Antibody Fv variants against an Actinomycetes HTH gntR-type domain-containing protein

The target was an HTH gntR-type domain-containing protein from Actinomycetes, possibly a single domain of it: MSWPSRADRIKHDAAVLVWRQVADDLTADIRSGELPPGSRLPSELDLAEIYGVARVTIRRAVAELRKDGLVVVVHGRGTFVRDR

The starting Fv, numbered sequentially along each chain, was: VH: EVQLVQSGAEVKKPGESLKISCKGSGYDFTDDYIGWVRQMPGKGLEWMGIIYPVDGETRYSPSFQGQVTISADKSITTAYLQWSSLKASDTAMYYCARESSDDIWALDYWGQGTLVTVSS VL: DIVMTQTPLSSPVTLGQPASISCRSSQSLQMDEGENFVSWLQQRPGQPPRLLIYKASTRFSGVPDRFSGSGAGTDFTLKISRVEAEDVGVYYCMQDWWLPLTFGGGTKVEIK

Folding the sequences together gives this model.
């Protein structure tokens, strides 16, 4: 699954931390249903390219989504939007 | 226990193909990336690339892009490093290493290494 | 690519004395929340590398407390408080900030 670039959504000189901006953008997709329950997130490597940020930044953003209960790791399958 | 067990040493001639393996055990193989690292005789470490076994997605160091192929077979918990045409300059020790997706963010467990010797 | 510069190249040490190894990155490896994405590896003669320290200062499981890491941003240090014979080998720093992953050139620790 290949997403178009989202690098232009990230403001590197803003007060909001870059990983927070990524997390918020993905959360908006989940809330809007653009990423429906049961859909799989792109890999960390893909997301880093999609957003034009370091992969550690992506890992932090995705960790926040897991902490918030929005996604779950399914062993052998990847990271999925949680079914509510 | 996490273990990465690599295939045995290889002696090859220039122009031959080669595929070496790295079998993971003691963890969920698909949870973590597998990286490949080259060490030329008497030299330091060079990262070659990484694979995410869930979907086979790879990234290569620019120095190795187009020179090797990294793959995995998650049904047998094995990653591979492959050359279509070996050169004498490929003589080196090759390590696989796991990068944990949680807490650590380092190459935390390493295979024992596979020595590849390419000589005419 | 992030360049990791290690010094010294060789560190001959008397048994029981300390050793200190420096690593400098070409750009900051510190995330805004204070974590630094640097690890230290040890490679004993004839063995694969093994992880000693990750996130600049956290010891990996099973690593003796004579090994410690410190630093932030672009400057990092590995210290061995009292060198033992089993500590002979080459030590590498590594960044895991972004791809390609890159290593320092290595520091050989040896007993003089």
């Amino acid at each position: 699954m290949s997403w178009p670039s989202r690098a232009d959504r990230i403001k590197h000189d803003a007060a909001v931390l870059v990983w927070r901006q990524v997390a918020d953008d993905l959360t908006a997709d989940i809330r809007s249903g653009e990423l429906p329950p049961g859909s799989r997130l792109p890999s960390e490597l893909d997301l880093a390219e999609i957003y034009g940020v370091a992969r550690v930044t992506i890992r932090r953003a995705v960790a926040e989504l897991r902490k918030d209960g929005l996604v779950v790791v399914v062993h052998g399958r990847g990271t999925f939007v949680r079914d509510r | 226990e996490v273990q990465l067990v690599q295939s045995g040493a290889e002696v090859k001639k220039p122009g031959e193909s080669l595929k070496i393996s790295c079998k993971g055990s003691g963890y969920d193989f698909t949870d973590d990336y597998i990286g490949w690292v080259r060490q030329m005789p008497g030299k330091g470490l060079e990262w070659m690339g990484i694979i995410y076994p869930v979907d086979g997605e790879t990234r290569y160091s620019p120095s190795f892009q187009g020179q090797v192929t990294i793959s995995a077979d998650k049904s047998i918990t094995t990653a591979y490093l492959q050359w279509s045409s070996l050169k004498a300059s490929d003589t080196a020790m090759y390590y696989c290493a796991r990068e944990s997706s949680d807490d650590i963010w380092a190459l935390d467990y390493w295979g024992q290494g596979t020595l590849v010797t390419v000589s005419s | 690519d992030i360049v990791m510069t290690q010094t010294p190249l060789s560190s001959p040490v008397t048994l029981g004395q300390p050793a200190s190894i420096s690593c400098r990155s070409s750009q900051s490896l510190q995330m805004d929340e204070g974590e630094n994405f640097v690890s230290w590896l040890q490679q004993r003669p004839g063995q694969p590398p093994r992880l000693l320290i990750y996130k600049a200062s956290t010891r990996f499981s099973g690593v003796p407390d004579r090994f410690s890491g410190s630093g932030a941003g672009t400057d990092f240090t590995l210290k061995i408080s009292r060198v033992e014979a089993e500590d002979v080998g080459v030590y590498y720093c590594m960044q895991d900030w972004w791809l390609p992953l890159t290593f320092g050139g290595g520091t050989k620790v040896e007993i003089k």

Every structure and binding outcome described here was predicted by computation, and none was measured.

1. The light-chain swap L99I altered a CDR-L3 leucine that lay against target Arg55. The variant was a poorer predicted binder than the starting design, which remained the current lead. No reliable pose emerged, so it is only an inference that isoleucine, which branches nearer the backbone, fitted less well beside the arginine.

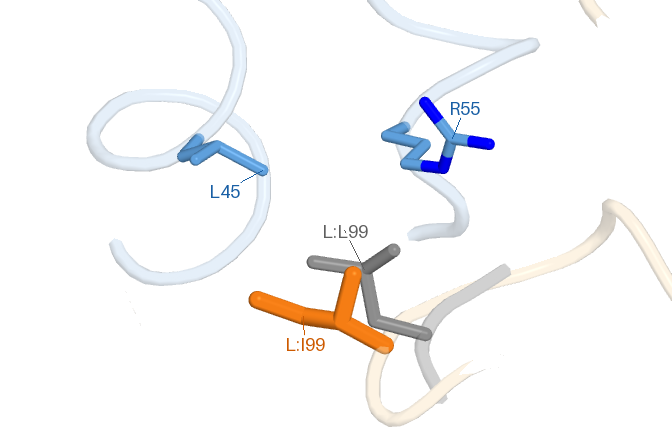
Light-chain L99I with target Leu45 and Arg55, showing the old side chain in gray, the new one in orange and target residues in blue. In every panel, a dashed line is a polar contact in that particular model; the discussion ignores those that don't recur across predictions.

2. Heavy-chain E57F + light-chain W97Y changed two loops. The CDR-H2 glutamate had hydrogen-bonded to target Ser43, touched Leu45 and sat near the like-charged Asp46, while the CDR-L3 tryptophan had covered target Ala54 and Val56. The pair was predicted to impair binding and was dropped. The complex could not be modelled with confidence, and neither swap could be blamed alone.

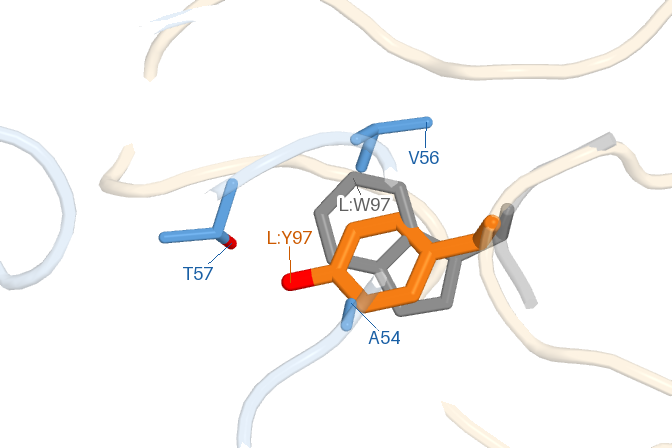
Light-chain W97Y with target Ala54, Val56 and Thr57.

3. Heavy-chain Y33L replaced a CDR-H1 tyrosine that hydrogen-bonded to target Glu44 and rested on Leu45. This variant was inferior by the score. Its placement was uncertain, but leucine has neither a ring nor a hydroxyl, suggesting that hydrophobicity alone was not enough here.

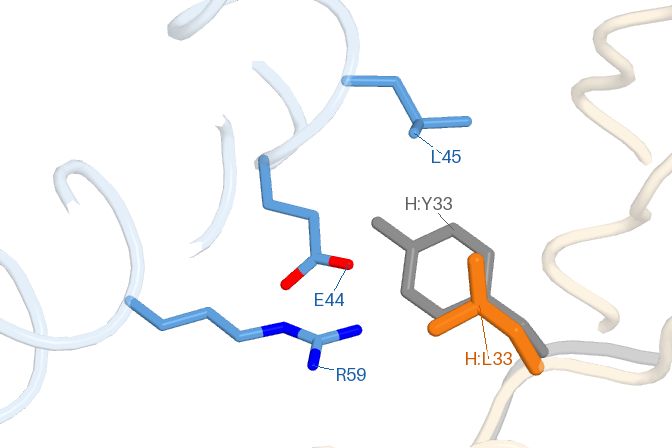
Heavy-chain Y33L with target Glu44, Leu45 and Arg59.

4. Heavy-chain E57D shortened the glutamate that met target Ser43 and Leu45 near Asp46. The variant was predicted to bind more weakly than the current lead and gave no dependable structure. Aspartate may have kept the charge repulsion while reaching the serine less easily.

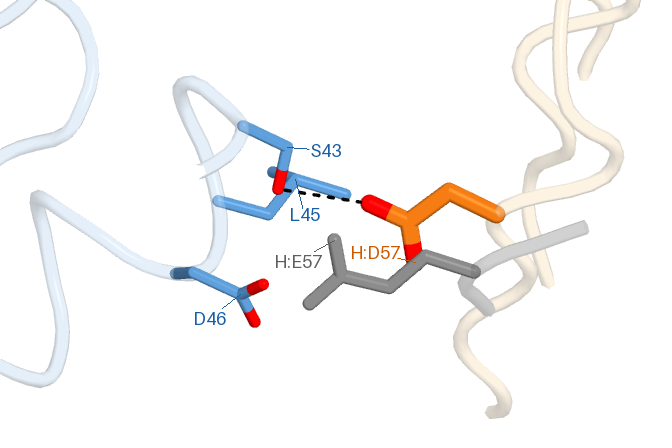
Heavy-chain E57D with target Ser43, Leu45 and Asp46.

5. In CDR-H3, heavy-chain E99M replaced a glutamate that formed a salt bridge with target Arg55. The swap was predicted to destabilize the complex. No new contacts could be assigned, but methionine offers similar length without the charge, so loss of the ion pair was the likely cost.

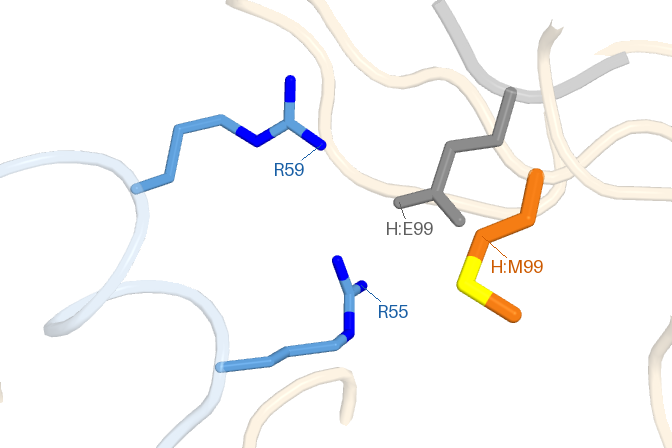
Heavy-chain E99M with target Arg55 and Arg59.

6. Heavy-chain R59Y exchanged a CDR-H2 arginine that lay along target Leu45 and formed salt bridges with Asp46 and Glu49. The result was a poorer predicted binder, with an unresolved binding geometry. Tyrosine might cover the leucine, but it could not balance the two acidic side chains.

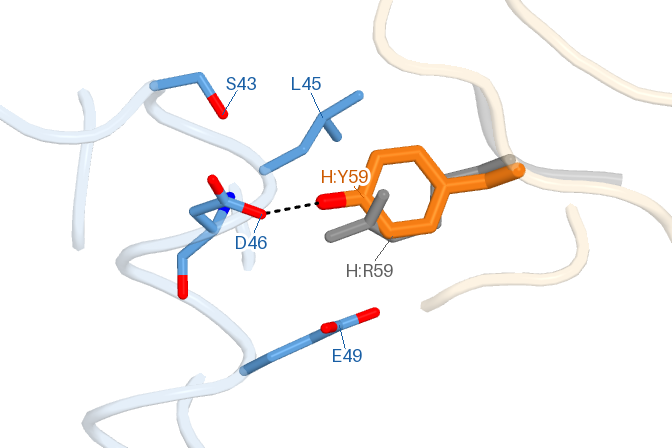
Heavy-chain R59Y with target Ser43, Leu45, Asp46 and Glu49.

7. Heavy-chain D55Y + light-chain E33M replaced two acids, in CDR-H2 and CDR-L1, that formed salt bridges with target Arg40 and Arg60, respectively. The variant was predicted to bind more tightly and became the current lead. Heavy-chain Tyr55 nestled against target Arg40, Pro42, Ser43 and Gly78 and hydrogen-bonded to the backbone of Leu41 and Thr79. Light-chain Met33 found no lasting partner. The tyrosine's ring and hydroxyl looked like the source of the gain, although this variant alone could not separate the swaps.

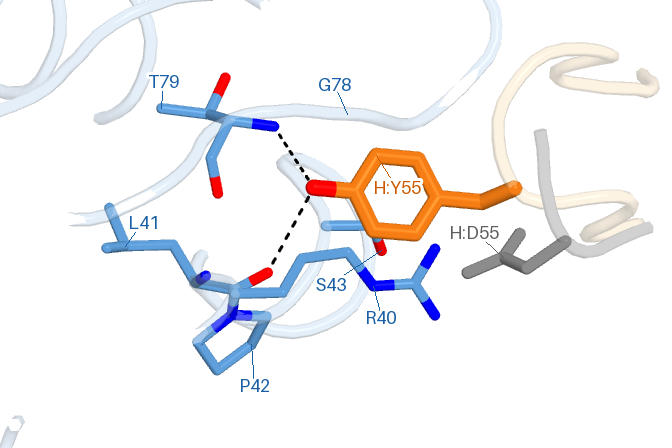
Heavy-chain D55Y with target Arg40, Leu41, Pro42, Ser43, Gly78 and Thr79.

8. Heavy-chain R59N put a small amide in place of the arginine that paired with target Asp46 and Glu49 and touched Leu45. It was inferior to the current lead by the score, and no trustworthy pose was obtained. As with tyrosine, the acidic patch probably missed a long, positively charged partner.

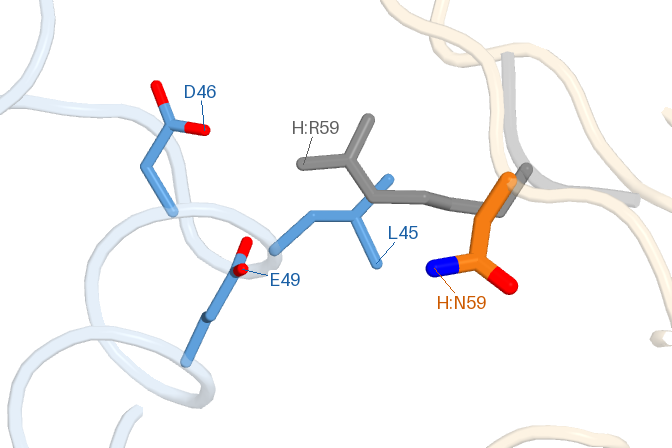
Heavy-chain R59N with target Leu45, Asp46 and Glu49.

9. Light-chain D96E lengthened a CDR-L3 aspartate that, in the current lead, formed a salt bridge with target Arg55. Predicted binding was essentially unchanged, and the aspartate stayed. The glutamate only grazed target Arg55 and Val56, and heavy-chain Ser100 lost its backbone hydrogen bond to target Arg59. The contacts did not explain why these losses were tolerated.

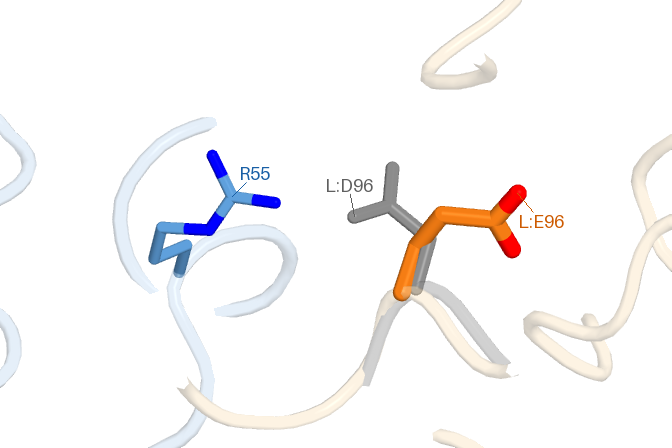
Light-chain D96E with target Arg55.

10. Light-chain M33E put glutamate back where methionine had made no stable contact. The swap was predicted to improve binding and was carried forward. The glutamate brushed target Leu17 and Trp19 without regaining its bridge to Arg60, and light-chain Met31 settled against target Trp19. A better-seated loop or a more suitable charge may have helped. The current lead now differed from the start only by heavy-chain D55Y, which isolated that swap as favorable.

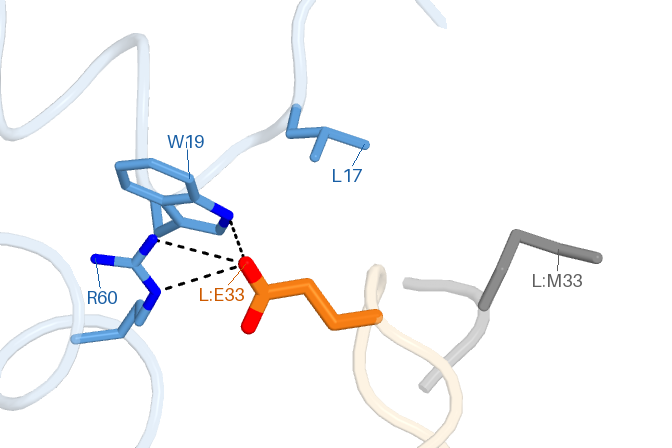
Light-chain M33E with target Leu17, Trp19 and Arg60, the old binder laid onto the new pose.

11. Heavy-chain W105F trimmed the CDR-H3 aromatic that pressed against target Arg55, Val56 and Arg59. The variant was about level by the score and was not adopted. Phenylalanine kept the same partners, so the smaller ring seemed sufficient. Elsewhere, heavy-chain Asp31 gained packing with target His75, while packing was lost between heavy-chain Tyr33 and target Glu44 and between light-chain Met31 and target Trp19.

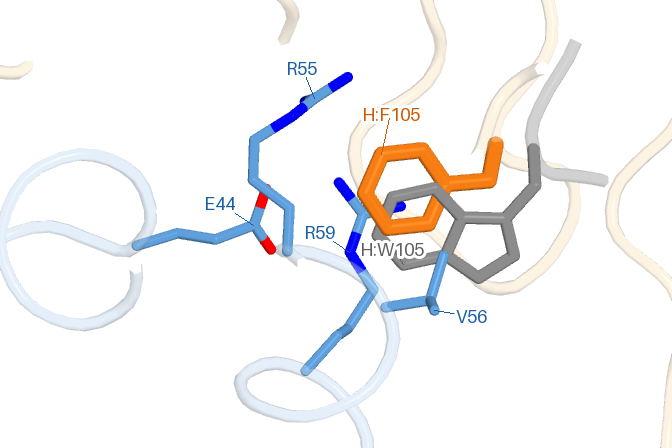
Heavy-chain W105F with target Glu44, Arg55, Val56 and Arg59.

12. Light-chain D32R + E33R reversed two charges in CDR-L1. The aspartate had touched target Leu17 and hydrogen-bonded to the backbone of Val18, and the glutamate had skimmed target Leu17 and Trp19. Together the swaps were predicted to destabilize the complex. Both arginines reached target Leu17, light-chain Arg32 bonded to the backbone of target Ala14, and heavy-chain Glu99 gained a salt bridge with target Arg59. These contacts did not account for the decline, though added positive charge may have suited the arginine-rich target poorly.

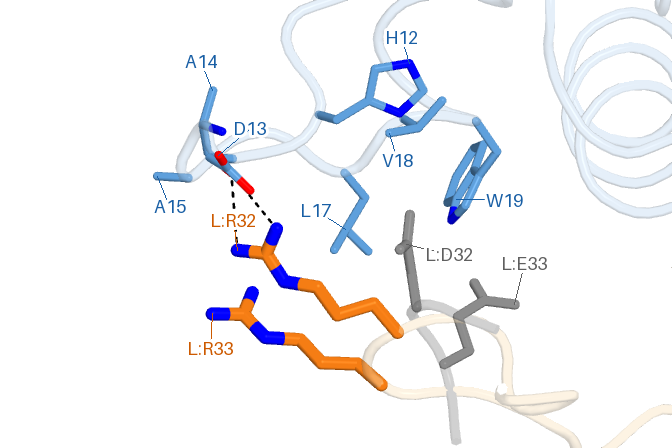
Light-chain D32R + E33R with target residues including Ala14, Leu17, Val18 and Trp19.

13. Heavy-chain D28G + V54S changed a CDR-H1 aspartate in marginal contact with target His75 and a CDR-H2 valine that sat against target Gly76 and Arg77, with a backbone hydrogen bond to Arg40. The variant was predicted to bind more weakly. Glycine made no persistent contact, serine kept only the backbone bond, and light-chain Met31 left target Trp19. New contacts from heavy-chain Thr30 and Lys74 to target Gly76, and from heavy-chain Glu57 to target Leu45, did not compensate. Lost valine packing or a looser glycine loop could have been responsible.

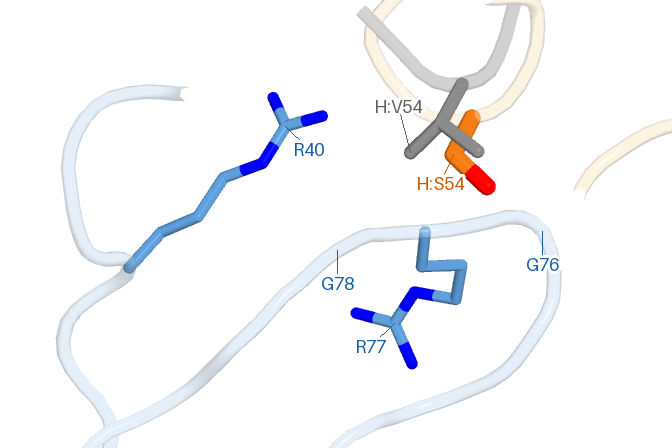
Heavy-chain V54S with target Arg40, Gly76, Arg77 and Gly78.

14. Heavy-chain D31G removed a CDR-H1 side chain that hydrogen-bonded to target His75. This was predicted to impair binding. Glycine held no steady contact, and although heavy-chain Glu57 gained packing with target Leu45, its neighbors loosened. Heavy-chain Val54 lost its bond to target Arg40, and heavy-chain Tyr55 lost its hold on target Leu41 and Pro42. Added flexibility may have disturbed the seating of the adjacent loop.

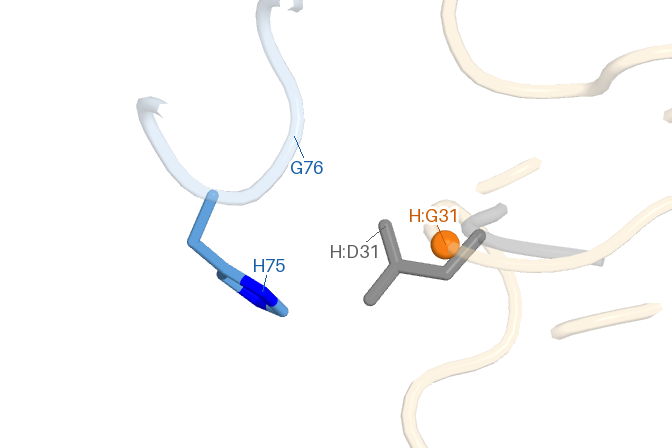
Heavy-chain D31G with target His75 and Gly76.

15. Heavy-chain E99S placed a small polar residue where glutamate paired with target Arg55. The variant was a poorer predicted binder than the current lead. Serine scarcely reached the arginine, and light-chain Met31 lost contact with target Trp19. Taken with the methionine variant, this suggested that the position needed its negative charge.

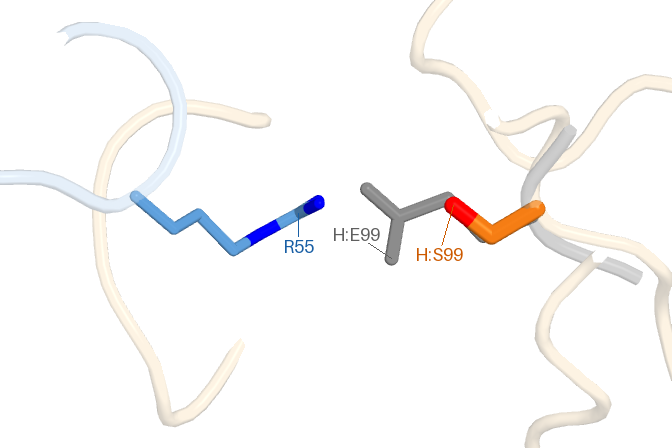
Heavy-chain E99S with target Arg55.

16. Light-chain W97L substituted leucine for the tryptophan over target Ala54 and Val56. The variant was superior by the score and became the current lead. Leucine touched only target Ala54, while heavy-chain Tyr33 and Glu57 gained packing with target Arg55 and Leu45, respectively. The hydrogen bonds from heavy-chain Asp31 and Val54 to target His75 and Arg40 disappeared, as did the packing of heavy-chain Tyr33 against target Glu44. Less bulk may have let the Fv settle differently, but the mixed changes offered no clear explanation.

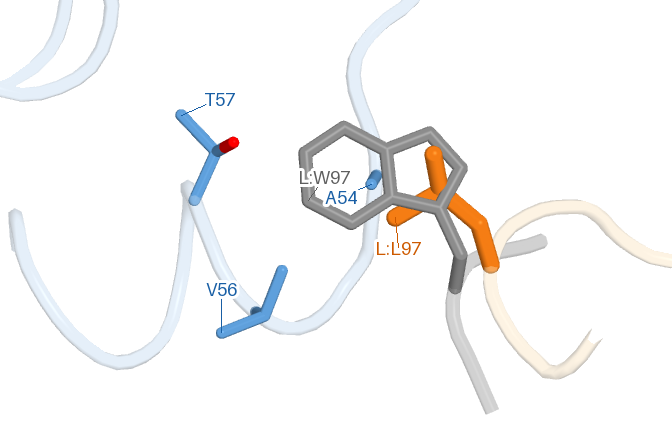
Light-chain W97L with target Ala54, Val56 and Thr57.

17. Heavy-chain Y33H put a smaller ring in place of the tyrosine that now hydrogen-bonded to target Glu44 and leaned on Leu45 and Arg55. The variant was predicted to bind more weakly. Histidine made only glancing contact with target Glu44 and Arg59. Heavy-chain Tyr52 picked up target Leu45 and Arg55, and light-chain Asp96 gained a backbone hydrogen bond to the latter. Like leucine, histidine probably lacked the reach to pack and hydrogen-bond at once.

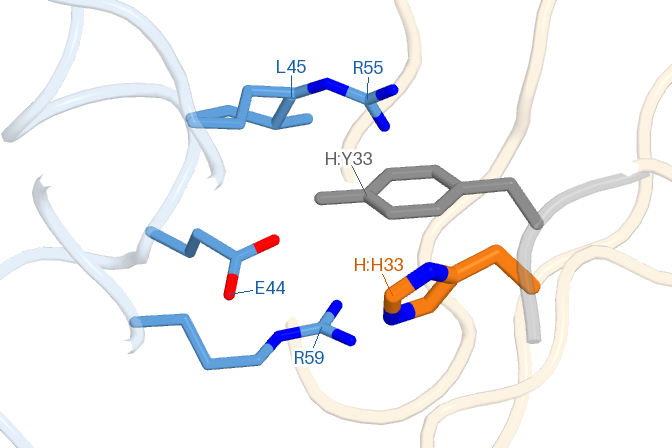
Heavy-chain Y33H with target Glu44, Leu45, Arg55 and Arg59.

18. Heavy-chain E57N replaced the glutamate that bonded to target Ser43, touched Leu45 and lay near Asp46. The swap was predicted to stabilize the complex and was kept. Asparagine retained both contacts and added a hydrogen bond to target Asp46. Nearby, heavy-chain Val54 regained its bond to target Arg40, and heavy-chain Tyr55 engaged target Pro42 and the Thr79 backbone again. Since the similarly sized aspartate had fared poorly in the starting design, relief of charge repulsion was the likely reason.

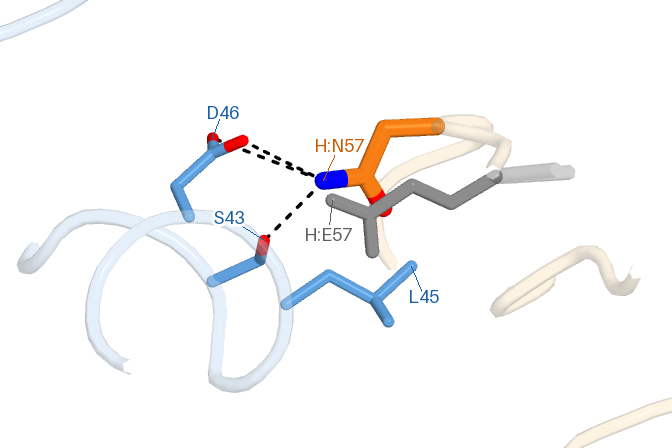
Heavy-chain E57N with target Ser43, Leu45 and Asp46.

The best design overall carried heavy-chain D55Y + E57N and light-chain W97L. It was a far better predicted binder than the start, with a confidently modelled interface.

Its sequence was: VH: EVQLVQSGAEVKKPGESLKISCKGSGYDFTDDYIGWVRQMPGKGLEWMGIIYPVYGNTRYSPSFQGQVTISADKSITTAYLQWSSLKASDTAMYYCARESSDDIWALDYWGQGTLVTVSS VL: DIVMTQTPLSSPVTLGQPASISCRSSQSLQMDEGENFVSWLQQRPGQPPRLLIYKASTRFSGVPDRFSGSGAGTDFTLKISRVEAEDVGVYYCMQDLWLPLTFGGGTKVEIK

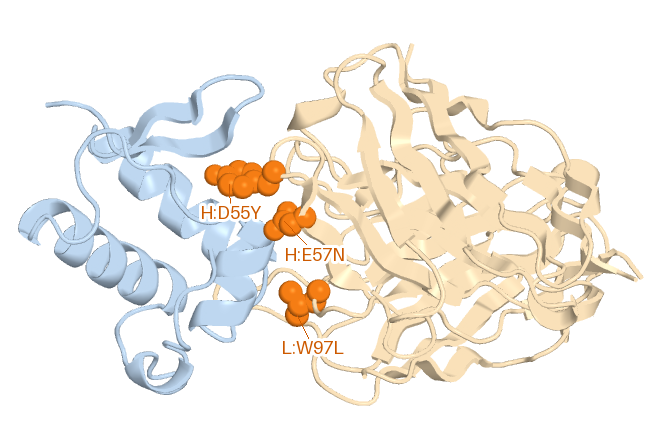
The whole final complex, with the target in pale blue, the binder in pale orange and side chains that differ from the start as orange spheres.

For this target, the predictions favored a heavy chain that combined aromatic packing with matched charges. Heavy-chain position 55 suited a tyrosine, lying against target Arg40, Pro42, Ser43 and Gly78 and bonding to the nearby backbone. Heavy-chain position 33 also called for tyrosine, to span target Glu44, Leu45 and Arg55. Target Asp46 and Glu49 were best met by a neutral amide at heavy-chain 57 and arginine at heavy-chain 59, and target Arg55 by glutamate at heavy-chain 99. Either tryptophan or phenylalanine served at heavy-chain 105. In the light chain, the predictions preferred leucine at 97 and 99, against target Ala54 and Arg55, and glutamate over methionine at 33.

The predictions argued against an acid facing target Asp46, neutral residues at heavy-chain 59 or 99, smaller residues at heavy-chain 33, glycine at heavy-chain 31, the heavy-chain pair D28G + V54S, and paired arginines at light-chain 32 and 33.